Biochemist: The starting design is a 93-residue minibinder: SKEKVARAVDLMMEGLAELGGSQAEFLIDFLENSKGDIVEQFPTAHEFSETFVTFVQSLIDGDWDDDPSEEELKELRAIKKHFASPAFKAKLN

Its target is a methylated-DNA-[protein]-cysteine S-methyltransferase DNA binding domain-containing protein from the Microgenomates group: MPHLKNPGLFEKVYKIVRTIPKGKVATYGQIAEILGTRDARKVGFALHANRDPNIPCHRVVSKEGQVAVNYAFGGGWKEQKRRLVKEGIGFKDLPRGKAGEMHVDLEKHLWTPEI

Here is the predicted structure of the unmutated complex.
Amino acid sequence: MPHLKNPGLFEKVYKIVRTIPKGKVATYGQIAEILGTRDARKVGFALHANRDPNIPCHRVVSKEGQVAVNYAFGGGWKEQKRRLVKEGIGFKDLPRGKAGEMHVDLEKHLWTPEI
Amino acid sequence: SKEKVARAVDLMMEGLAELGGSQAEFLIDFLENSKGDIVEQFPTAHEFSETFVTFVQSLIDGDWDDDPSEEELKELRAIKKHFASPAFKAKLN
């Protein structure tokens, strides 16, 4: 029996994420704001639920630019960073006691979609 | 199967209601309103459950632009412990 899929939160998140340009990142809060949900945690769940490697979920970071410890496609934060660096994304040094260079330079790379 | 994923969602909401607290209430509301999306997205209850536990860990770590309070952390840690336990995982079989 064919299943007609109604658009839900997950598909709406993935649609926005596909539009993030190479060389830029978005925050969970930016995506939530675009959706009108204001709840960045719902965006986070949708990204964890993503099973399509062609959706550029690696381009989504925290409000401080931090890559995800539990990045979904294996290798954790190091894999997310690797993908971002290949796209020309610069990272910052962090204070002693933090995991290495986990923060994107948001001044250079934050996505600013047209209002 | 979709039936097993739907039952896993219901089992999680039941367990969250037993645990109680503001974070359990948030997660119940989220699961209730997202059940259809979850059933369509996950092929198995096991994969859904693993994703849910990882998501709770991400809430604990503050990954989502909200830092939890100490009270919220205590609630989230109890939630993670419950749903990561072998006893809960056995209910999904």
């Amino acid at each position: 029996m064919p299943h007609l899929k109604n658009p839900g939160l997950f598909e709406k998140v993935y649609k926005i994420v596909r539009t993030i340009p190479k060389g830029k990142v978005a925050t969970y809060g930016q995506i939530a704001e675009i959706l009108g949900t204001r709840d960045a945690r719902k965006v986070g769940f949708a990204l964890h639920a993503n099973r399509d490697p062609n959706i550029p979920c690696h381009r989504v970071v925290s409000k401080e630019g931090q890559v995800a410890v539990n990045y979904a496609f294996g290798g954790g934060w190091k894999e997310q960073k690797r993908r971002l660096v290949k796209e020309g994304i610069g990272f910052k040094d962090l204070p002693r006691g933090k995991a290495g260079e986990m923060h994107v330079d948001l001044e250079k790379h934050l996505w600013t979609p047209e209002i | 199967s979709k039936e097993k994923v739907a039952r896993a969602v219901d089992l999680m909401m039941e367990g969250l209601a037993e645990l109680g607290g503001s974070q359990a209430e948030f997660l119940i509301d989220f699961l209730e309103n997202s059940k259809g999306d979850i059933v369509e997205q996950f092929p198995t209850a096991h994969e859904f459950s693993e994703t849910f536990v990882t998501f709770v860990q991400s809430l604990i770590d503050g990954d989502w632009d909200d830092d939890p309070s100490e009270e919220e952390l205590k609630e989230l840690r109890a939630i993670k412990k419950h749903f990561a336990s072998p006893a809960f995982k056995a209910k999904l079989n």

How does the binder sit?

Structural biologist: Its helix 2 lies against target Phe10 and Phe45, while helix 3 covers target Arg41, Phe45 and His48. The following loop reaches target Tyr28 and Lys63. All structures and binding outcomes here are computed estimates, not measurements.

Biochemist: The first trial changes the binder's lysine 2 to leucine in helix 1, plus proline 43 to aspartate and aspartate 65 to valine in loops. What happens?

Structural biologist: It ranks about the same, so the start remains the incumbent, our best so far. Position 2 is off the interface. Pro43's contact with target Arg51 and Asp65's hydrogen bonds to the target backbone disappear, suggesting they are dispensable here.

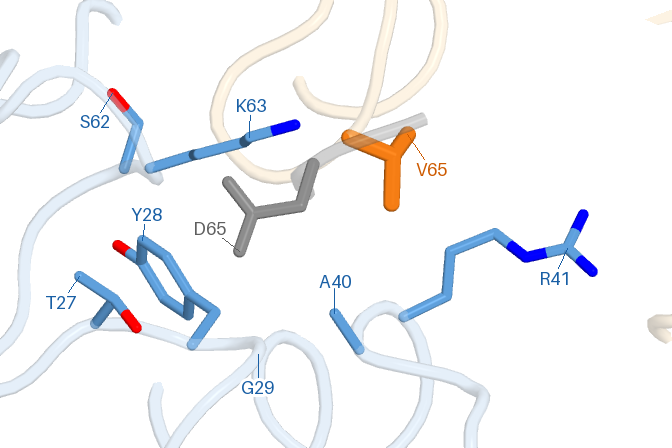
Aspartate 65 to valine near target Gly29 and Lys63, with the old side chain gray, the new orange and target residues blue. Each close-up shows one of several predicted models, with close polar atoms joined by dashes; the text counts only contacts that most of the models share.

Biochemist: And glutamate 47 to tyrosine, in helix 3?

Structural biologist: That is predicted to be harmless, but isn't kept. Packing against target Arg51 replaces a salt bridge to it, apparently an even trade.

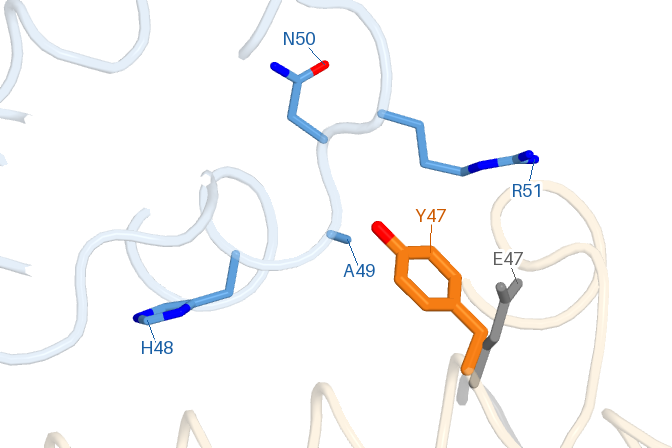
Glutamate 47 to tyrosine beside target Arg51.

Biochemist: Phenylalanine 55 to lysine in helix 3, with aspartate 65 to tyrosine?

Structural biologist: Predicted affinity decreases sharply, and the binder cannot be placed reliably. Phe55 lies against target Arg41, Gly44 and Phe45, where burying a positive charge could be costly, but either mutation may contribute.

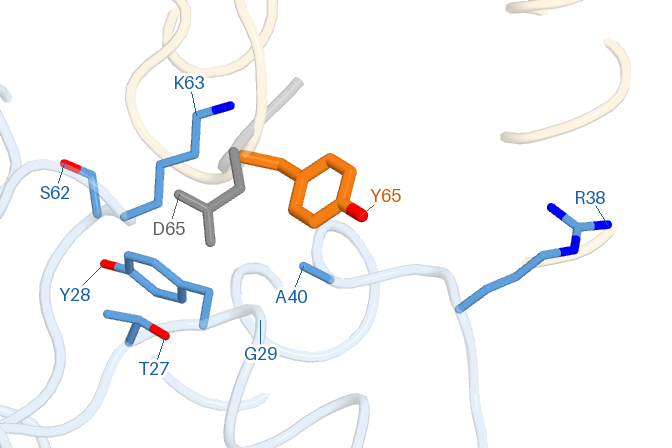
Aspartate 65 to tyrosine, with target Gly29 and Lys63.

Biochemist: What about phenylalanine 42 to valine, phenylalanine 52 to tyrosine and aspartate 63 to glutamine?

Structural biologist: The design ranks worse. In the loops, Gln63 reaches target Ala68, but shrinking residue 42 gives up target Phe45 and Ala49, a plausible hydrophobic loss. Residue 52, in helix 3, only grazes target Phe45 either way.

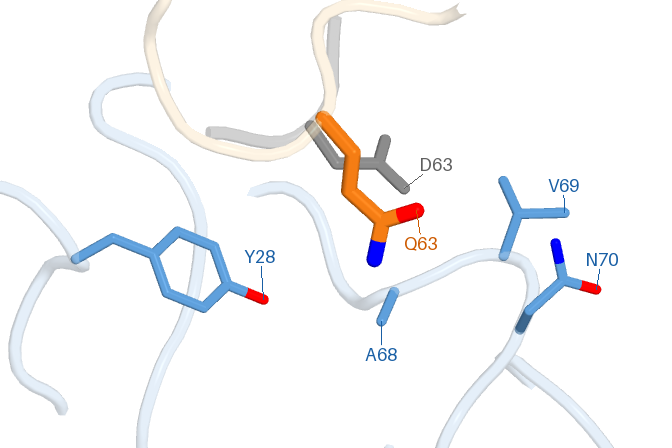
Aspartate 63 to glutamine near target Ala68.

Biochemist: Glutamine 41 to phenylalanine in helix 2, with glutamine 57 to phenylalanine and leucine 59 to lysine in helix 3?

Structural biologist: Predicted affinity hardly moves, and the start stays. Phe41 trades hydrogen bonds for packing at target Tyr14 and Ala49. Phe57 settles against target Asn70, while Lys59 leaves target Arg41, so gains and losses may cancel.

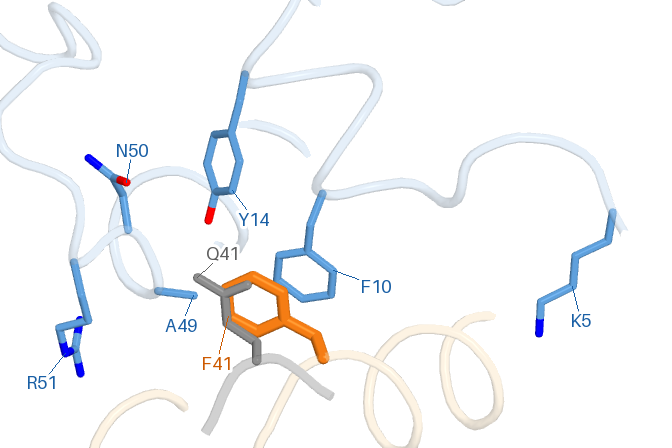
Glutamine 41 to phenylalanine among target Phe10, Tyr14 and Ala49.

Biochemist: Aspartate 37 to glutamate in helix 2, with phenylalanine 55 to isoleucine?

Structural biologist: This pair is predicted to bind far better and becomes the incumbent. Asp37 hydrogen-bonds to the backbone of target Leu9; the longer Glu37 also reaches that of Phe10 and Glu11. A target helix begins there, and its exposed amides should suit a carboxylate. Ile55 keeps target Phe45 and exchanges Arg41 and Gly44 for His48. Neither mutation can take sole credit.

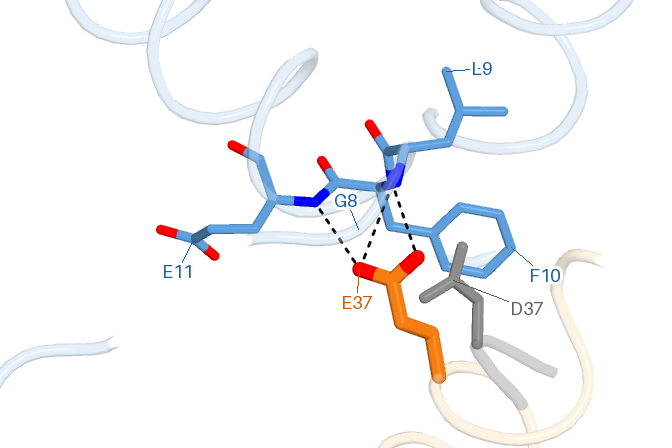
Aspartate 37 to glutamate beside target Leu9, Phe10 and Glu11.

Biochemist: Isoleucine 55 to leucine and serine 58 to leucine, both in helix 3?

Structural biologist: They rank far worse. Leu55 keeps the same partners, while Leu58 presses against target His48, which serine only brushes. Crowding may explain why binder Thr51 loses that histidine, though shape at 55 could matter too.

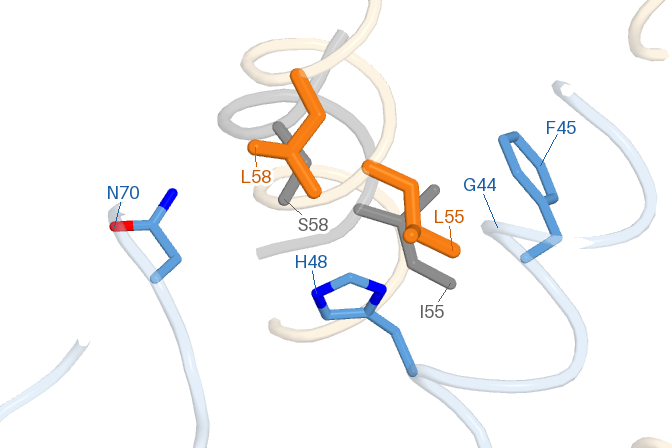
Isoleucine 55 to leucine and serine 58 to leucine near target Phe45 and His48.

Biochemist: How do glutamate 47 to glutamine and tryptophan 64 to glutamate fare?

Structural biologist: Predicted affinity decreases greatly. The loop's Trp64 spans target Tyr28, Arg41, Gly44, Phe45 and His48, whereas glutamate meets only Lys63. The salt bridge to target Arg51 also goes, but Tyr47 tolerates that loss, so the missing ring is the likelier cause.

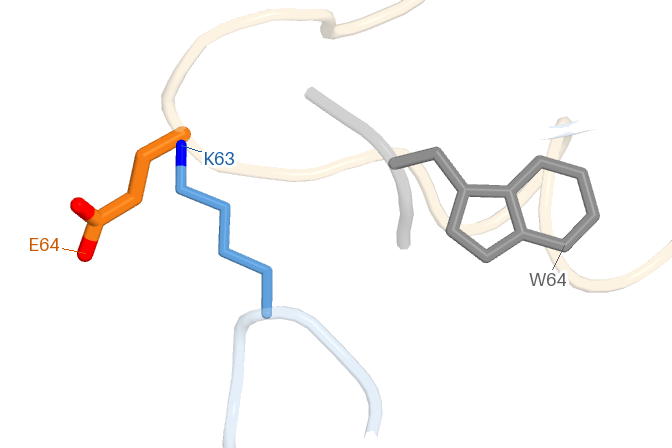
Tryptophan 64 to glutamate near target Lys63, with the old binder laid onto the new pose.

Biochemist: Glutamate 37 to isoleucine and tryptophan 64 to isoleucine?

Structural biologist: The pair is predicted to bind worse. Ile37 still touches target Gly8 and Phe10, but its side chain cannot hydrogen-bond. The smaller Ile64 retains target Tyr28 and Gly44 while losing Arg41, Phe45 and His48. Both losses probably matter.

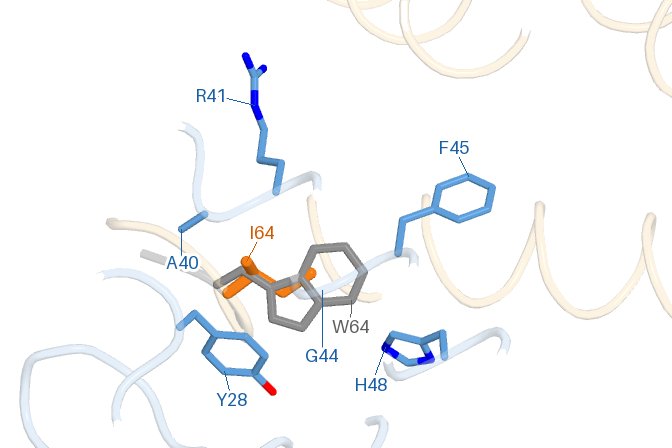
Tryptophan 64 to isoleucine near target Tyr28, Gly44 and His48.

Biochemist: Serine 34 to alanine, glutamate 47 to lysine and isoleucine 55 to proline?

Structural biologist: Together they are predicted to be very harmful. Ala34, in helix 2, keeps target Phe10, but Lys47 loses the salt bridge and matches target Arg51 in charge. Pro55 retains its partners, although proline could distort helix 3.

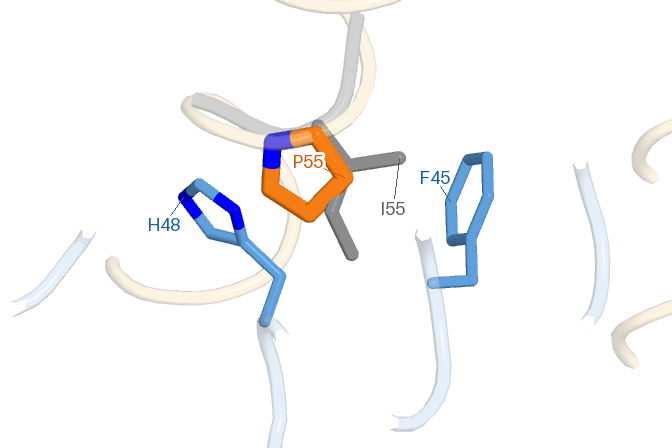
Isoleucine 55 to proline beside target Phe45 and His48.

Biochemist: In helix 2, phenylalanine 26 to aspartate with glutamine 41 to phenylalanine?

Structural biologist: This ranks far worse. Asp26 largely loses the ring's contact with target Arg41, and Phe41 again sacrifices hydrogen bonds. Its earlier tolerance points toward Asp26, though the background differs.

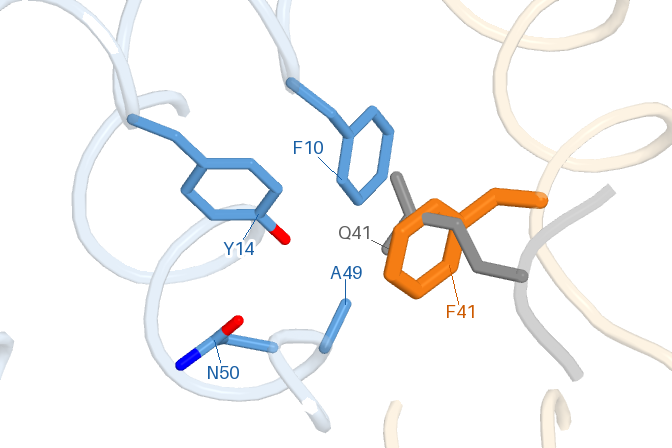
Glutamine 41 to phenylalanine near target Tyr14 and Ala49.

Biochemist: Serine 58 to glutamate alone?

Structural biologist: Predicted affinity decreases, despite new packing on target His48 and a hydrogen bond to target Asn70. Those contacts don't explain it, but the leucine trial also suggests a preference for something small.

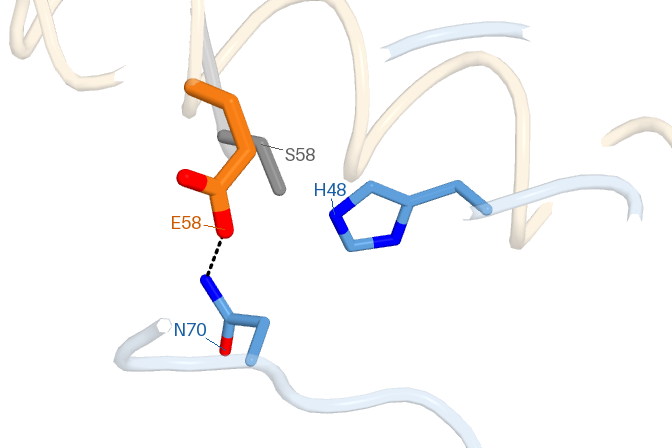
Serine 58 to glutamate beside target His48 and Asn70.

Biochemist: Phenylalanine 30 to isoleucine, in helix 2?

Structural biologist: It is predicted to be helpful and joins the incumbent. Ile30 keeps target Lys42 and Phe45 but releases Leu9 and Phe10, while binder Gln23 gains a hydrogen bond to target Arg41. A compact side chain may fit more comfortably.

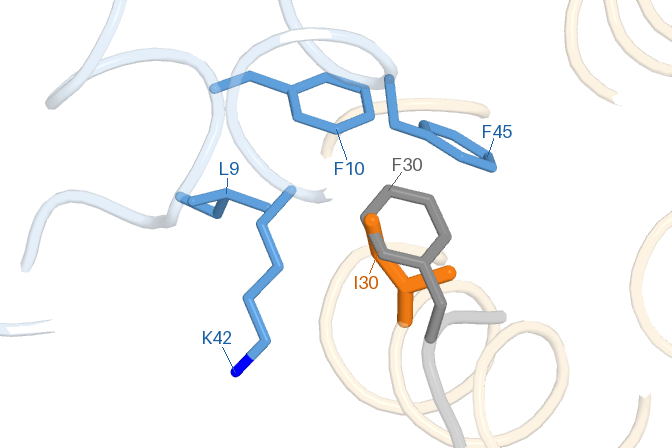
Phenylalanine 30 to isoleucine among target Leu9, Phe10, Lys42 and Phe45.

Biochemist: Leucine 27 to methionine, isoleucine 30 to leucine and aspartate 63 to tryptophan?

Structural biologist: That combination ranks worse. In helix 2, Met27 loses target Phe45 and Leu30 loses target Lys42. Trp63 exchanges hydrogen bonds to target Asn70 for packing around target Tyr28 and Ala68. Any of these could be responsible.

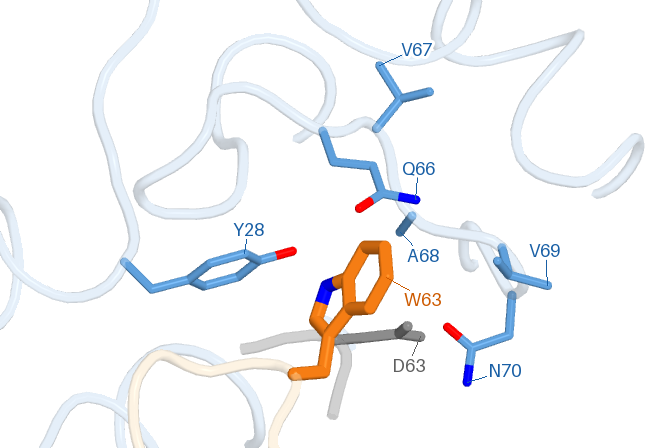
Aspartate 63 to tryptophan near target Tyr28, Ala68 and Asn70.

Biochemist: What of glutamine 57 to arginine and aspartate 63 to threonine?

Structural biologist: The ranking is essentially unchanged, so the incumbent stands. Residue 57 still only skims target Asn70. Thr63 drops its hydrogen bonds to that asparagine and rests on target Ala68, while binder Ser58 bonds to the asparagine instead, perhaps compensating.

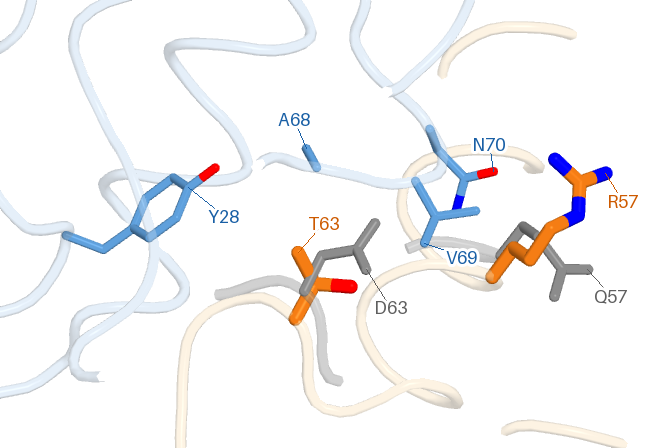
Aspartate 63 to threonine and glutamine 57 to arginine near target Ala68 and Asn70.

Biochemist: Glutamine 41 to tryptophan and aspartate 65 to tryptophan?

Structural biologist: They are predicted to bind worse. Trp41 spreads to target Pro2 and Asp52 but forfeits hydrogen bonds to target Tyr14 and Ala49. Trp65 leaves target Gly29 and Lys63 for Ala40. The added bulk apparently doesn't repay what is lost.

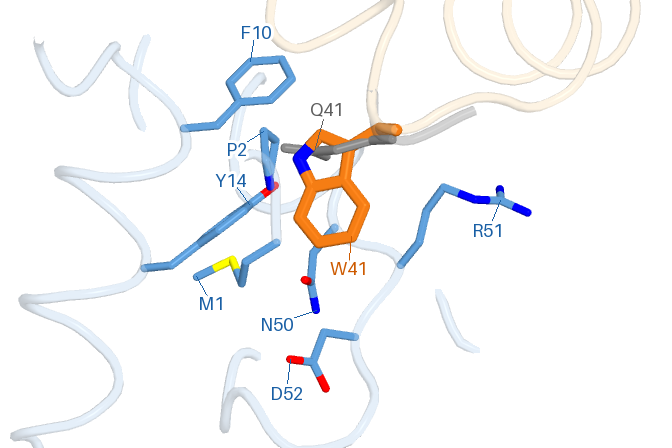
Glutamine 41 to tryptophan near target Pro2, Tyr14 and Asp52.

Biochemist: Glutamine 23 to serine, glutamate 37 to aspartate and leucine 59 to glycine?

Structural biologist: Predicted affinity decreases steeply. Ser23 in helix 2 and Gly59 both lose target Arg41, and Asp37 no longer reaches the backbone of target Glu11. Glycine may also loosen helix 3, which could explain why lysine is tolerated there.

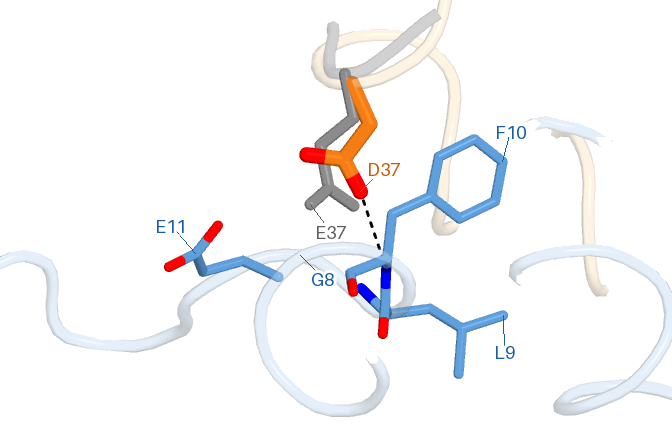
Glutamate 37 to aspartate beside target Leu9, Phe10 and Glu11.

Biochemist: Isoleucine 30 to valine, threonine 54 to serine and aspartate 66 to phenylalanine?

Structural biologist: The design ranks better, and all three mutations carry forward. Val30 keeps target Phe45, while binder Phe26 takes up target Lys42. In helix 3, Ser54 replaces packing on target His48 with hydrogen bonds to it and target Asn70. The loop's Phe66 lies against target Arg41, as aspartate does. The new bonds may help, but their effect isn't isolated.

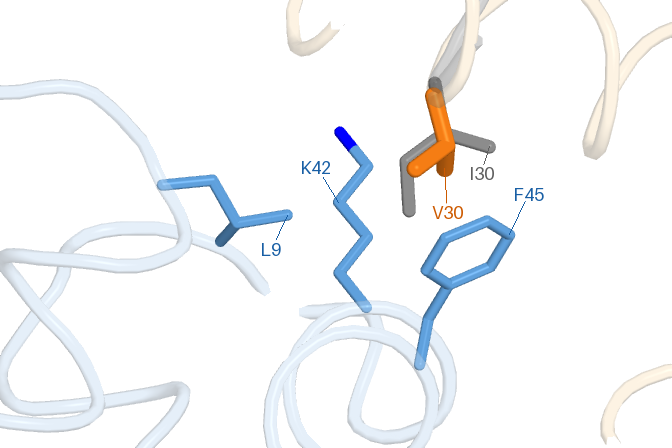
Isoleucine 30 to valine near target Lys42 and Phe45.

Biochemist: Phenylalanine 26 to tyrosine, with alanine 87 to glutamate in helix 5?

Structural biologist: They are predicted to be harmless, and neither is kept. Tyr26 adds hydrogen bonds to target Asp39 and the Lys42 backbone, perhaps offset as binder Gln23 and Asp29 lose their links to target Arg41 and Lys42. Position 87 stays off the interface.

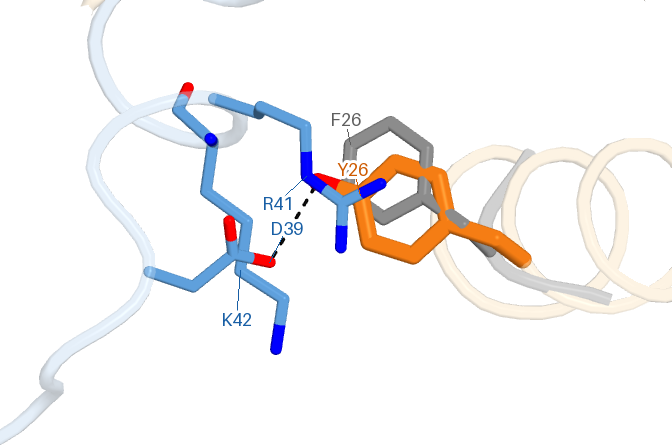
Phenylalanine 26 to tyrosine beside target Asp39, Arg41 and Lys42.

Biochemist: Which design ranks best overall?

Structural biologist: The one carrying Val30, Glu37, Ser54, Ile55 and Phe66, which ranks far better than the start and has a confidently predicted interface: SKEKVARAVDLMMEGLAELGGSQAEFLIDVLENSKGEIVEQFPTAHEFSETFVSIVQSLIDGDWDFDPSEEELKELRAIKKHFASPAFKAKLN

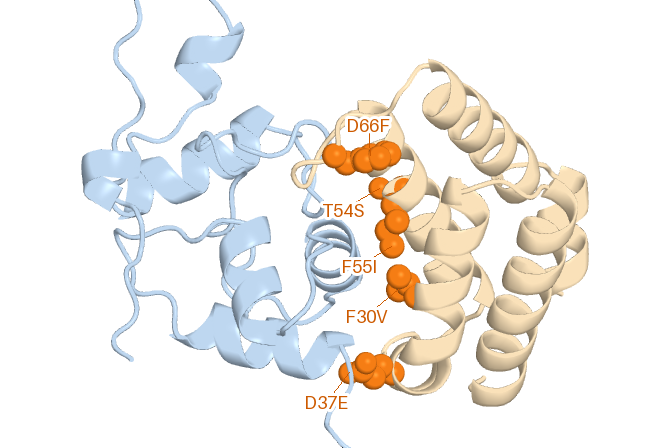
The final complex, with the target pale blue, the binder pale orange and side chains that differ from the start as orange spheres.

Biochemist: So what does this target want from a binder?

Structural biologist: The predictions favor glutamate at binder position 37, capping the target helix at Leu9, and compact, beta-branched hydrophobic residues at 30 and 55 against target Phe45. They favor tryptophan at 64 between target Tyr28 and His48, an aromatic ring at 26 against target Arg41, and phenylalanine at 42 by target Ala49. Serines at 54 and 58 suit target His48 and Asn70, while glutamine at 41 supplies a hydrogen bond to target Tyr14.

They disfavor lysine or proline at 55, larger residues at 58, glycine at 59, and stripping the rings from 26 or 64. Most of these preferences are inferred from combined mutations; the most direct are for isoleucine over phenylalanine at 30 and serine over glutamate at 58.